What a two-helix minibinder needs on a haloacid dehalogenase surface

What is the target? It is a haloacid dehalogenase from Chloroflexota, and the sequence shown may be only one domain of it. Haloacid dehalogenase-type proteins form a large enzyme superfamily, many of whose members remove phosphate groups.

The target sequence is: MDITAKVRGALGGLERLAASIPGYKGYKEKEMRREADKLLRMHLARQLEEQWRRLPDLQKRLIEAGQLELVDDLEGAVMGLQTIVDRLKTASYGYAGFFDAVKVKEEQLDALHRFDEALLSEVPKVAEGIDKVATAIAAKEGMAEAIAELAATVRRIGETLHQRQDVMLQAS

The binder is a minibinder of 69 residues, and two of its helices, helix 1 and helix 2, face the target.

The starting binder sequence is: SEDEETDRQFRKLIRKFRRRLEEAIARYEREGTPTAKEYVEVYLSLLLFALKEYEKFRREARRRERARQ

In silico complex, binder last:
């Protein structure tokens, strides 16, 4: 996916007229990166929120099956996803604070891009993990293992998002 | 016993969902967002479902107790 290309396409002919002004290109590139990051975060939040909505039904199935300790284990993954979605949505709210420091180095922008690519690759793994939990519940076997795998994926996403914020904070 | 352990597990889970619901309500009162409201609805639904299954379990456990007499 290339959200940055969509933002850049909006720069049209009017921006070409302004390009001759000293400093304008650098200013506009930072504005485009802010918009692309916002779009990416909202896209990721929507995708993960959609997956999160699948989990309450699985918890009900586990309760009905008397697998009460597994409901508790799955709730840990549910809370992890809620936290990740909240951070992605709230980060758009605190988003201006990060990019208002116009001194972000190119090295940090490259690291940010790599973290964003890692985050984008995790959504299919969450969906697959939830599919495996659903299949394991229906089959009445492998439930604990499937839940542990999903929880590990959710923890990895959370760690990646945390590391991304650490890189941004070090830019000050 | 098995029924005693299951009863304890139900009560623990119900307490957890009740706490999650209380937290979600408090958050919705502060924020008023659609996301916060959705969390309230989800944990209310989970809590009511767990209570229903707990009541079913308790009826069955009482039946098992009487059948042993």

Where does the binder sit? It lies against target helices that offer three kinds of surface. There are greasy residues, among them Trp52, Pro56, Ile63, Leu68, Val71 and Met79. There are many acids, including Glu64, Glu69, Asp72, Glu75 and Asp86. There are also a few bases, Arg53, Lys60 and Lys89. Every structure and every shift in binding described here was computed, not measured.

What does Leu13→Glu do in helix 1 of the binder? In the starting design, the first current lead, Leu13 packs against target Ile63 and Val71.

This edit is predicted to diminish binding, so the starting design remains the current lead. Glu13 sits near target Asp72 and Glu75, which carry the same negative charge. Binder Lys12 and Lys16 form salt bridges with those acids, but binder Tyr43 loses its contacts with Glu75. A likely reason is that a charged side chain replaces a greasy one beside both greasy and acidic neighbors.

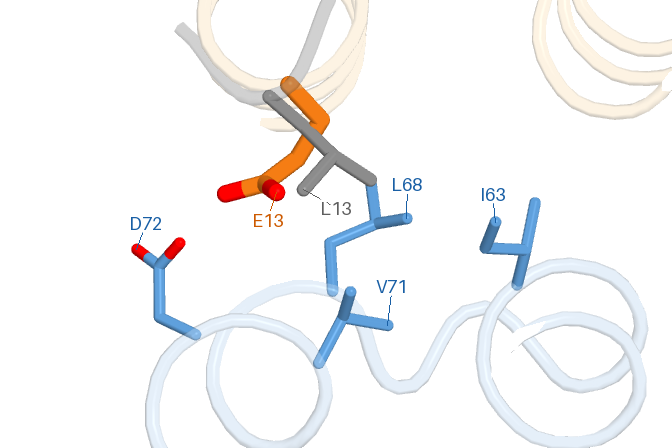
Close-up of Leu13→Glu, with the old side chain in gray, the new one in orange, and target residues Ile63, Leu68, Val71 and Asp72 in blue. Throughout, dashed lines are the polar contacts of just the one model drawn; the discussion ignores those that don't recur across predictions.

What if helix 2 carries Tyr39→Asp? Tyr39 of the binder packs against target Trp52 and Gln82.

The variant is predicted to be harmful, and the current lead stays in place. Asp39 still touches Trp52 and gains a hydrogen bond to Gln82, while binder Leu46 loses its packing on Pro56. The smaller, negatively charged side chain probably gives up aromatic packing and suits a site with acidic Asp86 nearby poorly.

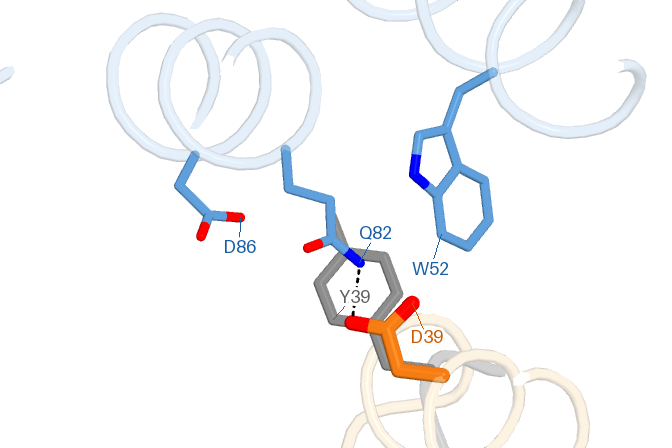
Close-up of Tyr39→Asp, with target residues Trp52, Gln82 and Asp86.

How does Tyr43→Arg fare, one helical turn further along? Binder Tyr43 hydrogen-bonds to target Glu75 and Gln82 and also packs on Glu75.

Here the edit is predicted to boost binding, and the variant becomes the current lead. Arg43 forms a salt bridge with Glu75, in place of the tyrosine's contacts. The gain plausibly comes from setting a positive charge against an acid.

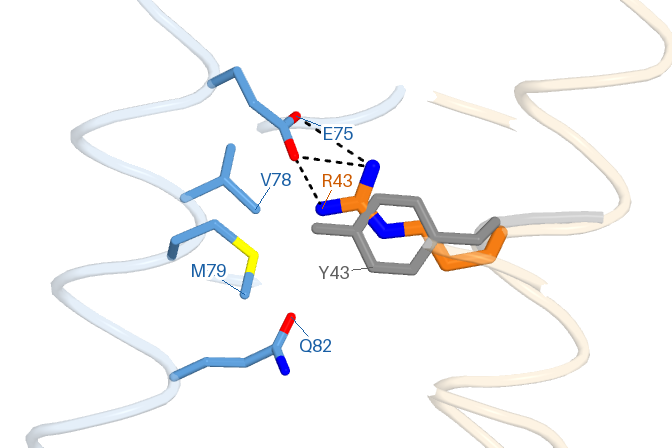
Close-up of Tyr43→Arg, with target residues Glu75, Val78, Met79 and Gln82.

Does trimming a side chain through Val42→Ala matter? In helix 2, binder Val42 packs against target Trp52 and Pro56.

Binding is predicted to be about the same, so this harmless edit is not carried forward. Ala42 keeps Trp52 but loses Pro56, and neighboring binder residues shift their contacts a little. Perhaps the small greasy contact that remains is enough.

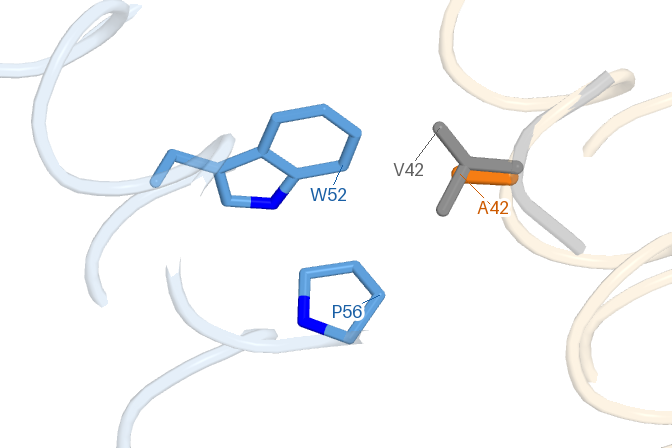
Close-up of Val42→Ala, with target residues Trp52 and Pro56.

What about swapping an aromatic for a polar residue, Phe10→Asn? Phe10, in helix 1 of the binder, packs on target Leu68.

The edit is predicted to be harmless, leaving binding roughly level and the current lead unchanged. Asn10 still rests against Leu68. That suggests, without proving, that the aromatic ring adds little here.

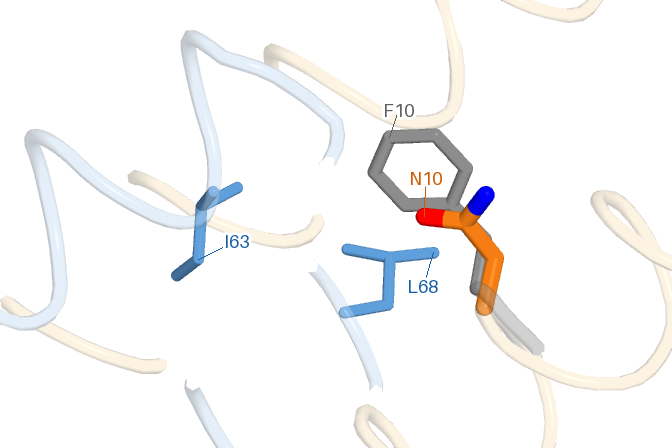
Close-up of Phe10→Asn, with target residues Ile63 and Leu68.

What does Tyr39→Arg do at a position already tested with aspartate? In the current lead, Tyr39 of the binder still packs on target Trp52 and Gln82.

This variant is predicted to be helpful, and it takes over as the current lead. Arg39 keeps both packing contacts and adds a salt bridge with target Asp86. A long, positively charged side chain can plausibly do both jobs, which the short, acidic aspartate cannot.

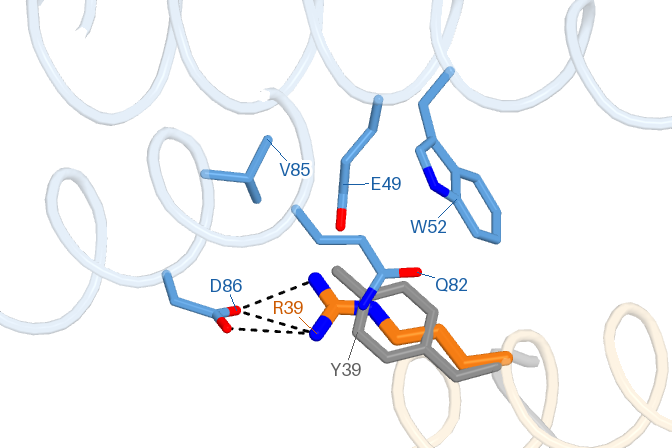
Close-up of Tyr39→Arg, with target residues Glu49, Trp52, Gln82, Val85 and Asp86.

Can a charge replace a hydroxyl through Ser45→Asp? Binder Ser45, in helix 2, makes a hydrogen bond to target Lys60.

No real change in binding is predicted, and the current lead stands. Asp45 exchanges the hydrogen bond for a salt bridge with the same lysine. One polar contact seems to stand in for the other, with no clear net gain.

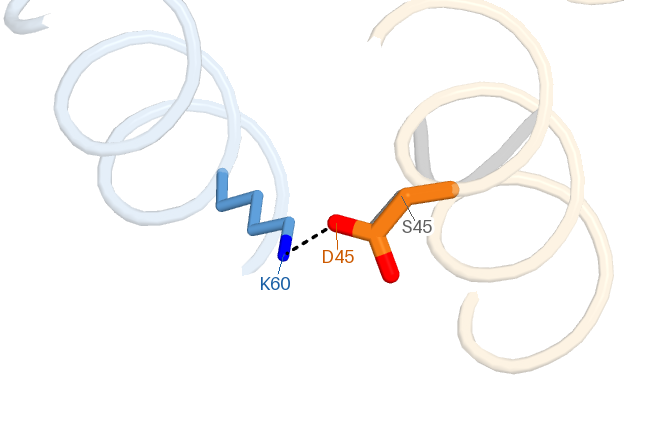
Close-up of Ser45→Asp, with target residue Lys60.

What happens when Leu13→Met and Arg43→Gln are made together? Leu13 of the binder packs on target Ile63 and Val71, while binder Arg43 holds its salt bridge with Glu75.

The pair is predicted to diminish binding by a large margin, so neither edit is kept. Met13 keeps the greasy contacts and reaches Leu68 as well, whereas Gln43 makes only a faint contact with Glu75. The lost charge pairing is a plausible contributor, but the edits came together and their shares cannot be separated.

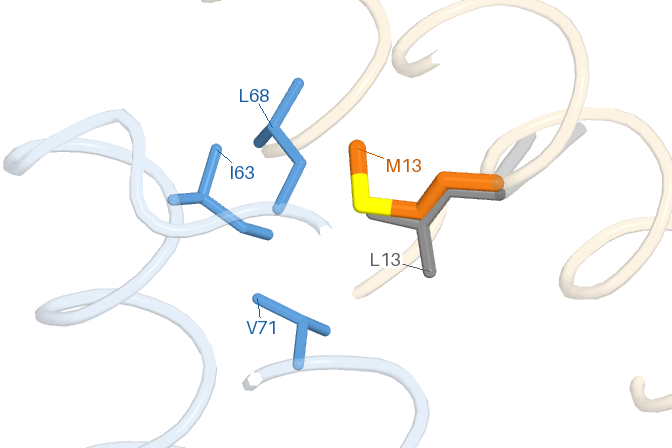
Close-up of Leu13→Met, with target residues Ile63, Leu68 and Val71.

And if Gln9→Met is combined with Leu46→Glu? Binder Gln9, in helix 1, packs on target Leu68 and hydrogen-bonds to Glu69, while binder Leu46, in helix 2, packs on Pro56 and Lys60.

Binding is predicted to be far weaker, and the current lead is retained. The model cannot place either new side chain reliably, so there are no new contacts to read. Putting a charge where a greasy residue met Pro56 may be part of the trouble, but the pair does not show which edit matters more.

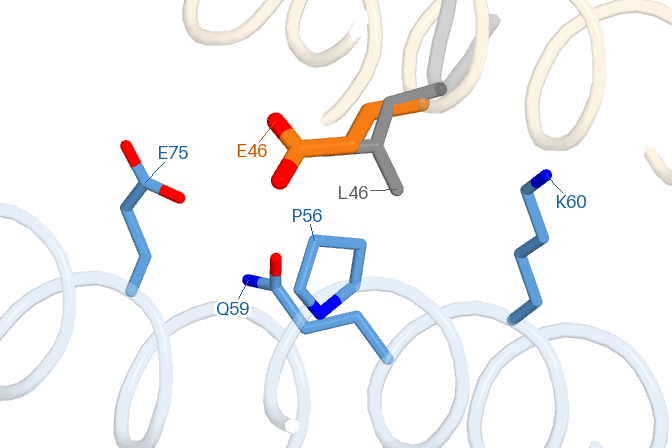
Close-up of Leu46→Glu, with the variant laid onto the earlier design's pose and target residues Pro56, Lys60 and Glu75 drawn.

What if two positive charges go at once, through Lys16→Val and Arg39→Asn? Lys16 of the binder forms a salt bridge with target Asp72, and binder Arg39 packs on Trp52 and Gln82 while pairing with Asp86.

The double edit is predicted to be severely harmful, and it is dropped. Val16 finds no lasting partner on the target, and Asn39 keeps only Trp52. Both salt bridges are gone, which likely hurts on such an acidic surface, though the blame cannot be divided between the two positions.

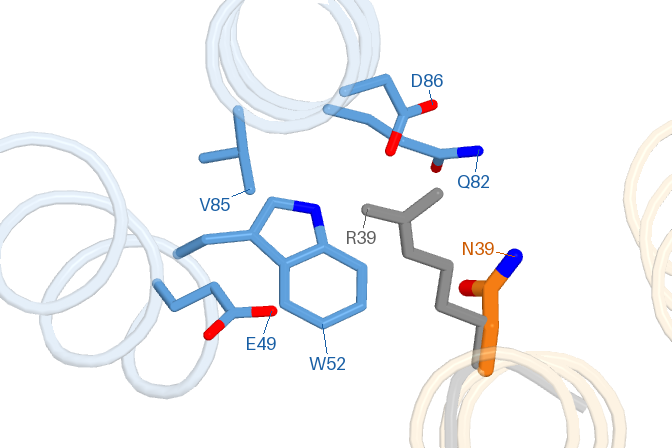
Close-up of Arg39→Asn, with target residues Glu49, Trp52, Gln82, Val85 and Asp86.

What do Phe17→Tyr and Leu51→Gln do as a pair? Binder Phe17, in helix 1, only grazes target Gln59, Ile63, Val71 and Glu75, and binder Leu51, in helix 2, has no lasting contact with the target.

Together they are predicted to boost binding, and the variant becomes the current lead. Tyr17 now packs on Ile63, while Gln51 still makes no lasting contact. The firmer packing at position 17 may help, but the contacts do not settle how much each edit contributes.

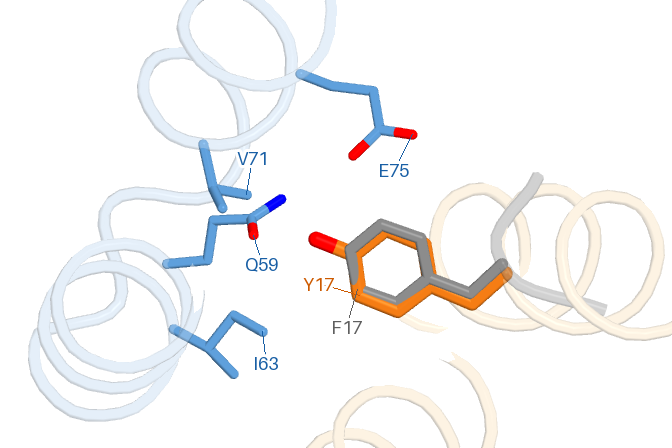
Close-up of Phe17→Tyr, with target residues Gln59, Ile63, Val71 and Glu75.

Is a charge needed at position 38, or will Glu38→Leu serve? Glu38, in helix 2 of the binder, packs on target Trp52 and Arg53 and forms a salt bridge with Arg53.

The answer is a predicted tie, so the edit counts as harmless and the current lead is unchanged. Leu38 loses the salt bridge and the Trp52 contact but still packs on Arg53. The remaining greasy contact may offset what is lost.

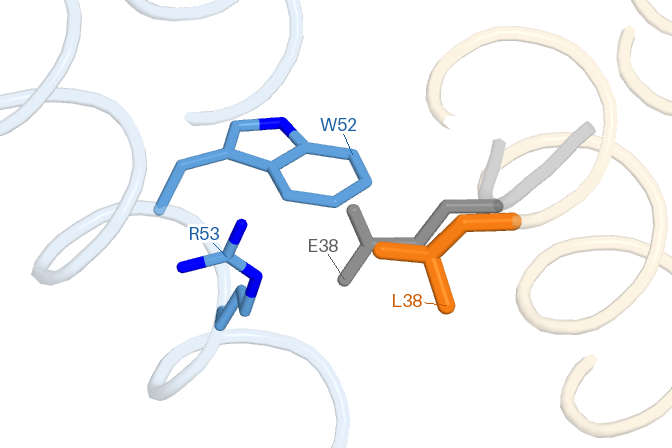
Close-up of Glu38→Leu, with target residues Trp52 and Arg53.

How far can position 10 be cut back, as in Phe10→Gly? Binder Phe10 still packs on target Leu68 in the current lead.

This edit is predicted to be very harmful, and the current lead holds. The model gives no dependable placement for Gly10. Glycine has no side chain to offer Leu68 and tends to loosen helices, which could explain why it fares so much worse than asparagine did here.

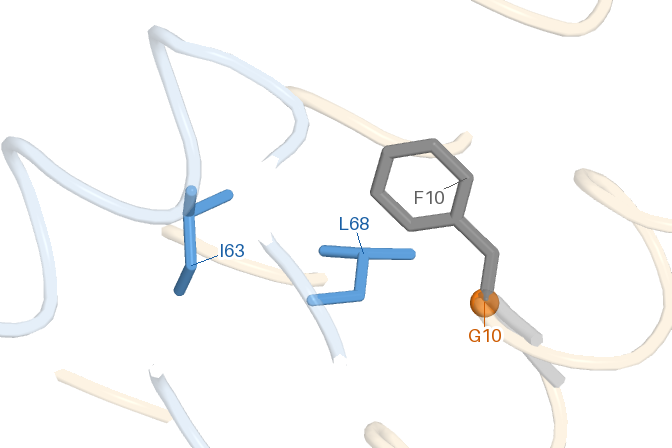
Close-up of Phe10→Gly, with target residues Ile63 and Leu68.

Does Phe49→Val leave enough greasy surface? In helix 2, binder Phe49 packs on target Lys60, Ile63 and Glu64.

It appears so: the variant is predicted to bind about as well, and the current lead is kept. Val49 still packs on Lys60 and Ile63, losing only Glu64. A smaller greasy side chain seems to suffice.

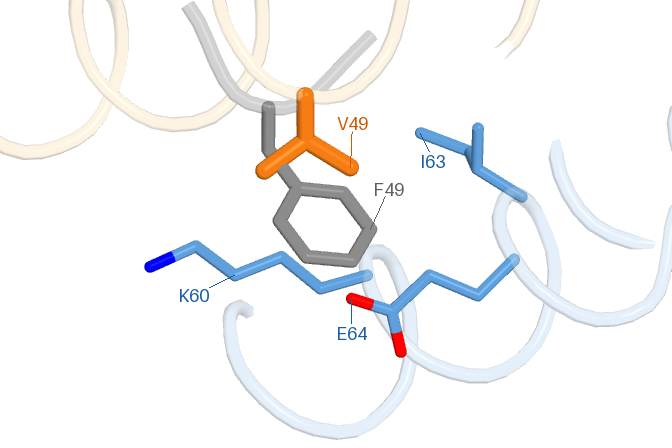
Close-up of Phe49→Val, with target residues Lys60, Ile63 and Glu64.

What follows from reversing a charge with Arg20→Glu? Arg20, in helix 1 of the binder, forms a salt bridge with target Glu75 and packs on Met79.

Binding is predicted to be nearly unchanged, and the current lead stays. Glu20 sits near Glu75 with the same charge and loses Met79, so a penalty would be expected. The contacts do not explain why none appears.

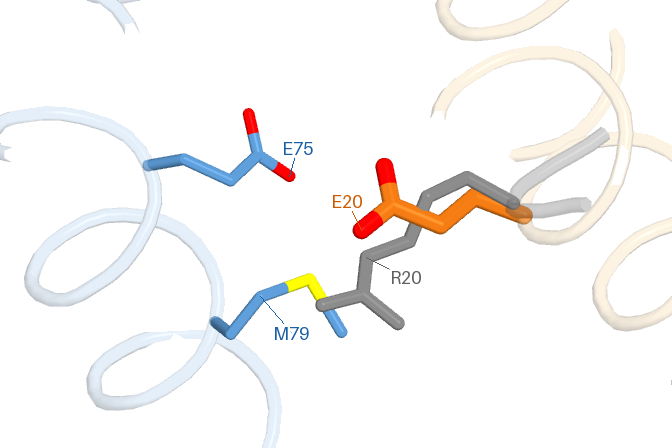
Close-up of Arg20→Glu, with target residues Glu75 and Met79.

Would a larger greasy residue suit position 13, as in Leu13→Phe? Binder Leu13 packs on target Ile63 and Val71.

The edit is predicted to diminish binding, and the current lead is not replaced. Phe13 keeps both contacts and adds Leu68, but its neighbors rearrange: binder Tyr17 leaves Ile63 for Asp72 and Glu75, Gln9 loses Leu68, and Arg20 gains Asp72 but loses Met79. The bulkier ring probably disturbs packing that leucine allows.

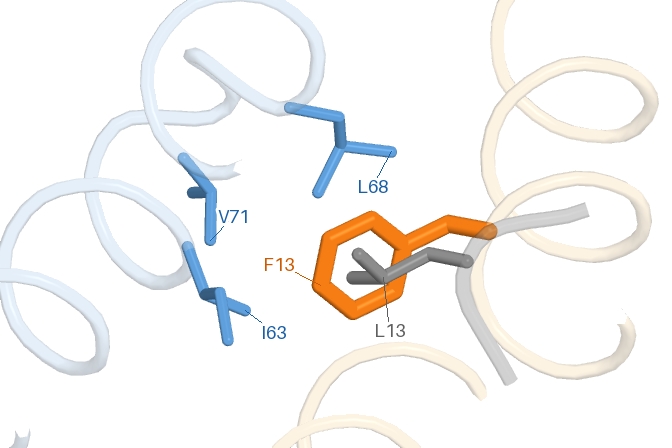
Close-up of Leu13→Phe, with target residues Ile63, Leu68 and Val71.

Which design comes out best overall? It is the starting design with Tyr43→Arg, Tyr39→Arg, and the pair Phe17→Tyr and Leu51→Gln, and it is predicted to bind far better than the start.

The final binder sequence is: SEDEETDRQFRKLIRKYRRRLEEAIARYEREGTPTAKERVEVRLSLLLFAQKEYEKFRREARRRERARQ

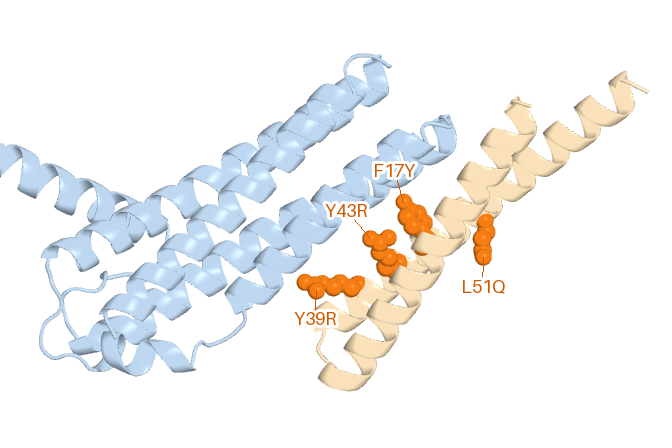
The whole final complex, with the target in pale blue, the binder in pale orange, and the side chains that differ from the start shown as orange spheres.

What does this target want from a binder? The predictions favor positive charge facing its acids. Arginine at position 43 pairs with Glu75, and arginine at position 39 pairs with Asp86 while still packing on Trp52. Aspartate at 39 is best avoided. Lysine at 16, facing Asp72, is probably worth keeping, though it was tested only alongside another edit. The rule has limits, since reversing the charge at position 20 costs nothing in the predictions.

Which greasy contacts matter? Leucine is the favored residue at position 13, against Ile63 and Val71: glutamate and phenylalanine both do worse, and methionine fails only in company with another edit. Tyrosine at 17 looks promising against Ile63, with its share of the gain unproven. Leucine at 46 seems sensible near Pro56, and a charge there looks risky, again on the evidence of a paired edit.

Where is there freedom? Positions 38, 42, 45 and 49 each accept the one substitution tried, and each of those keeps some contact with the target. Position 10 accepts asparagine but not glycine, so it appears to need a side chain, though not an aromatic one.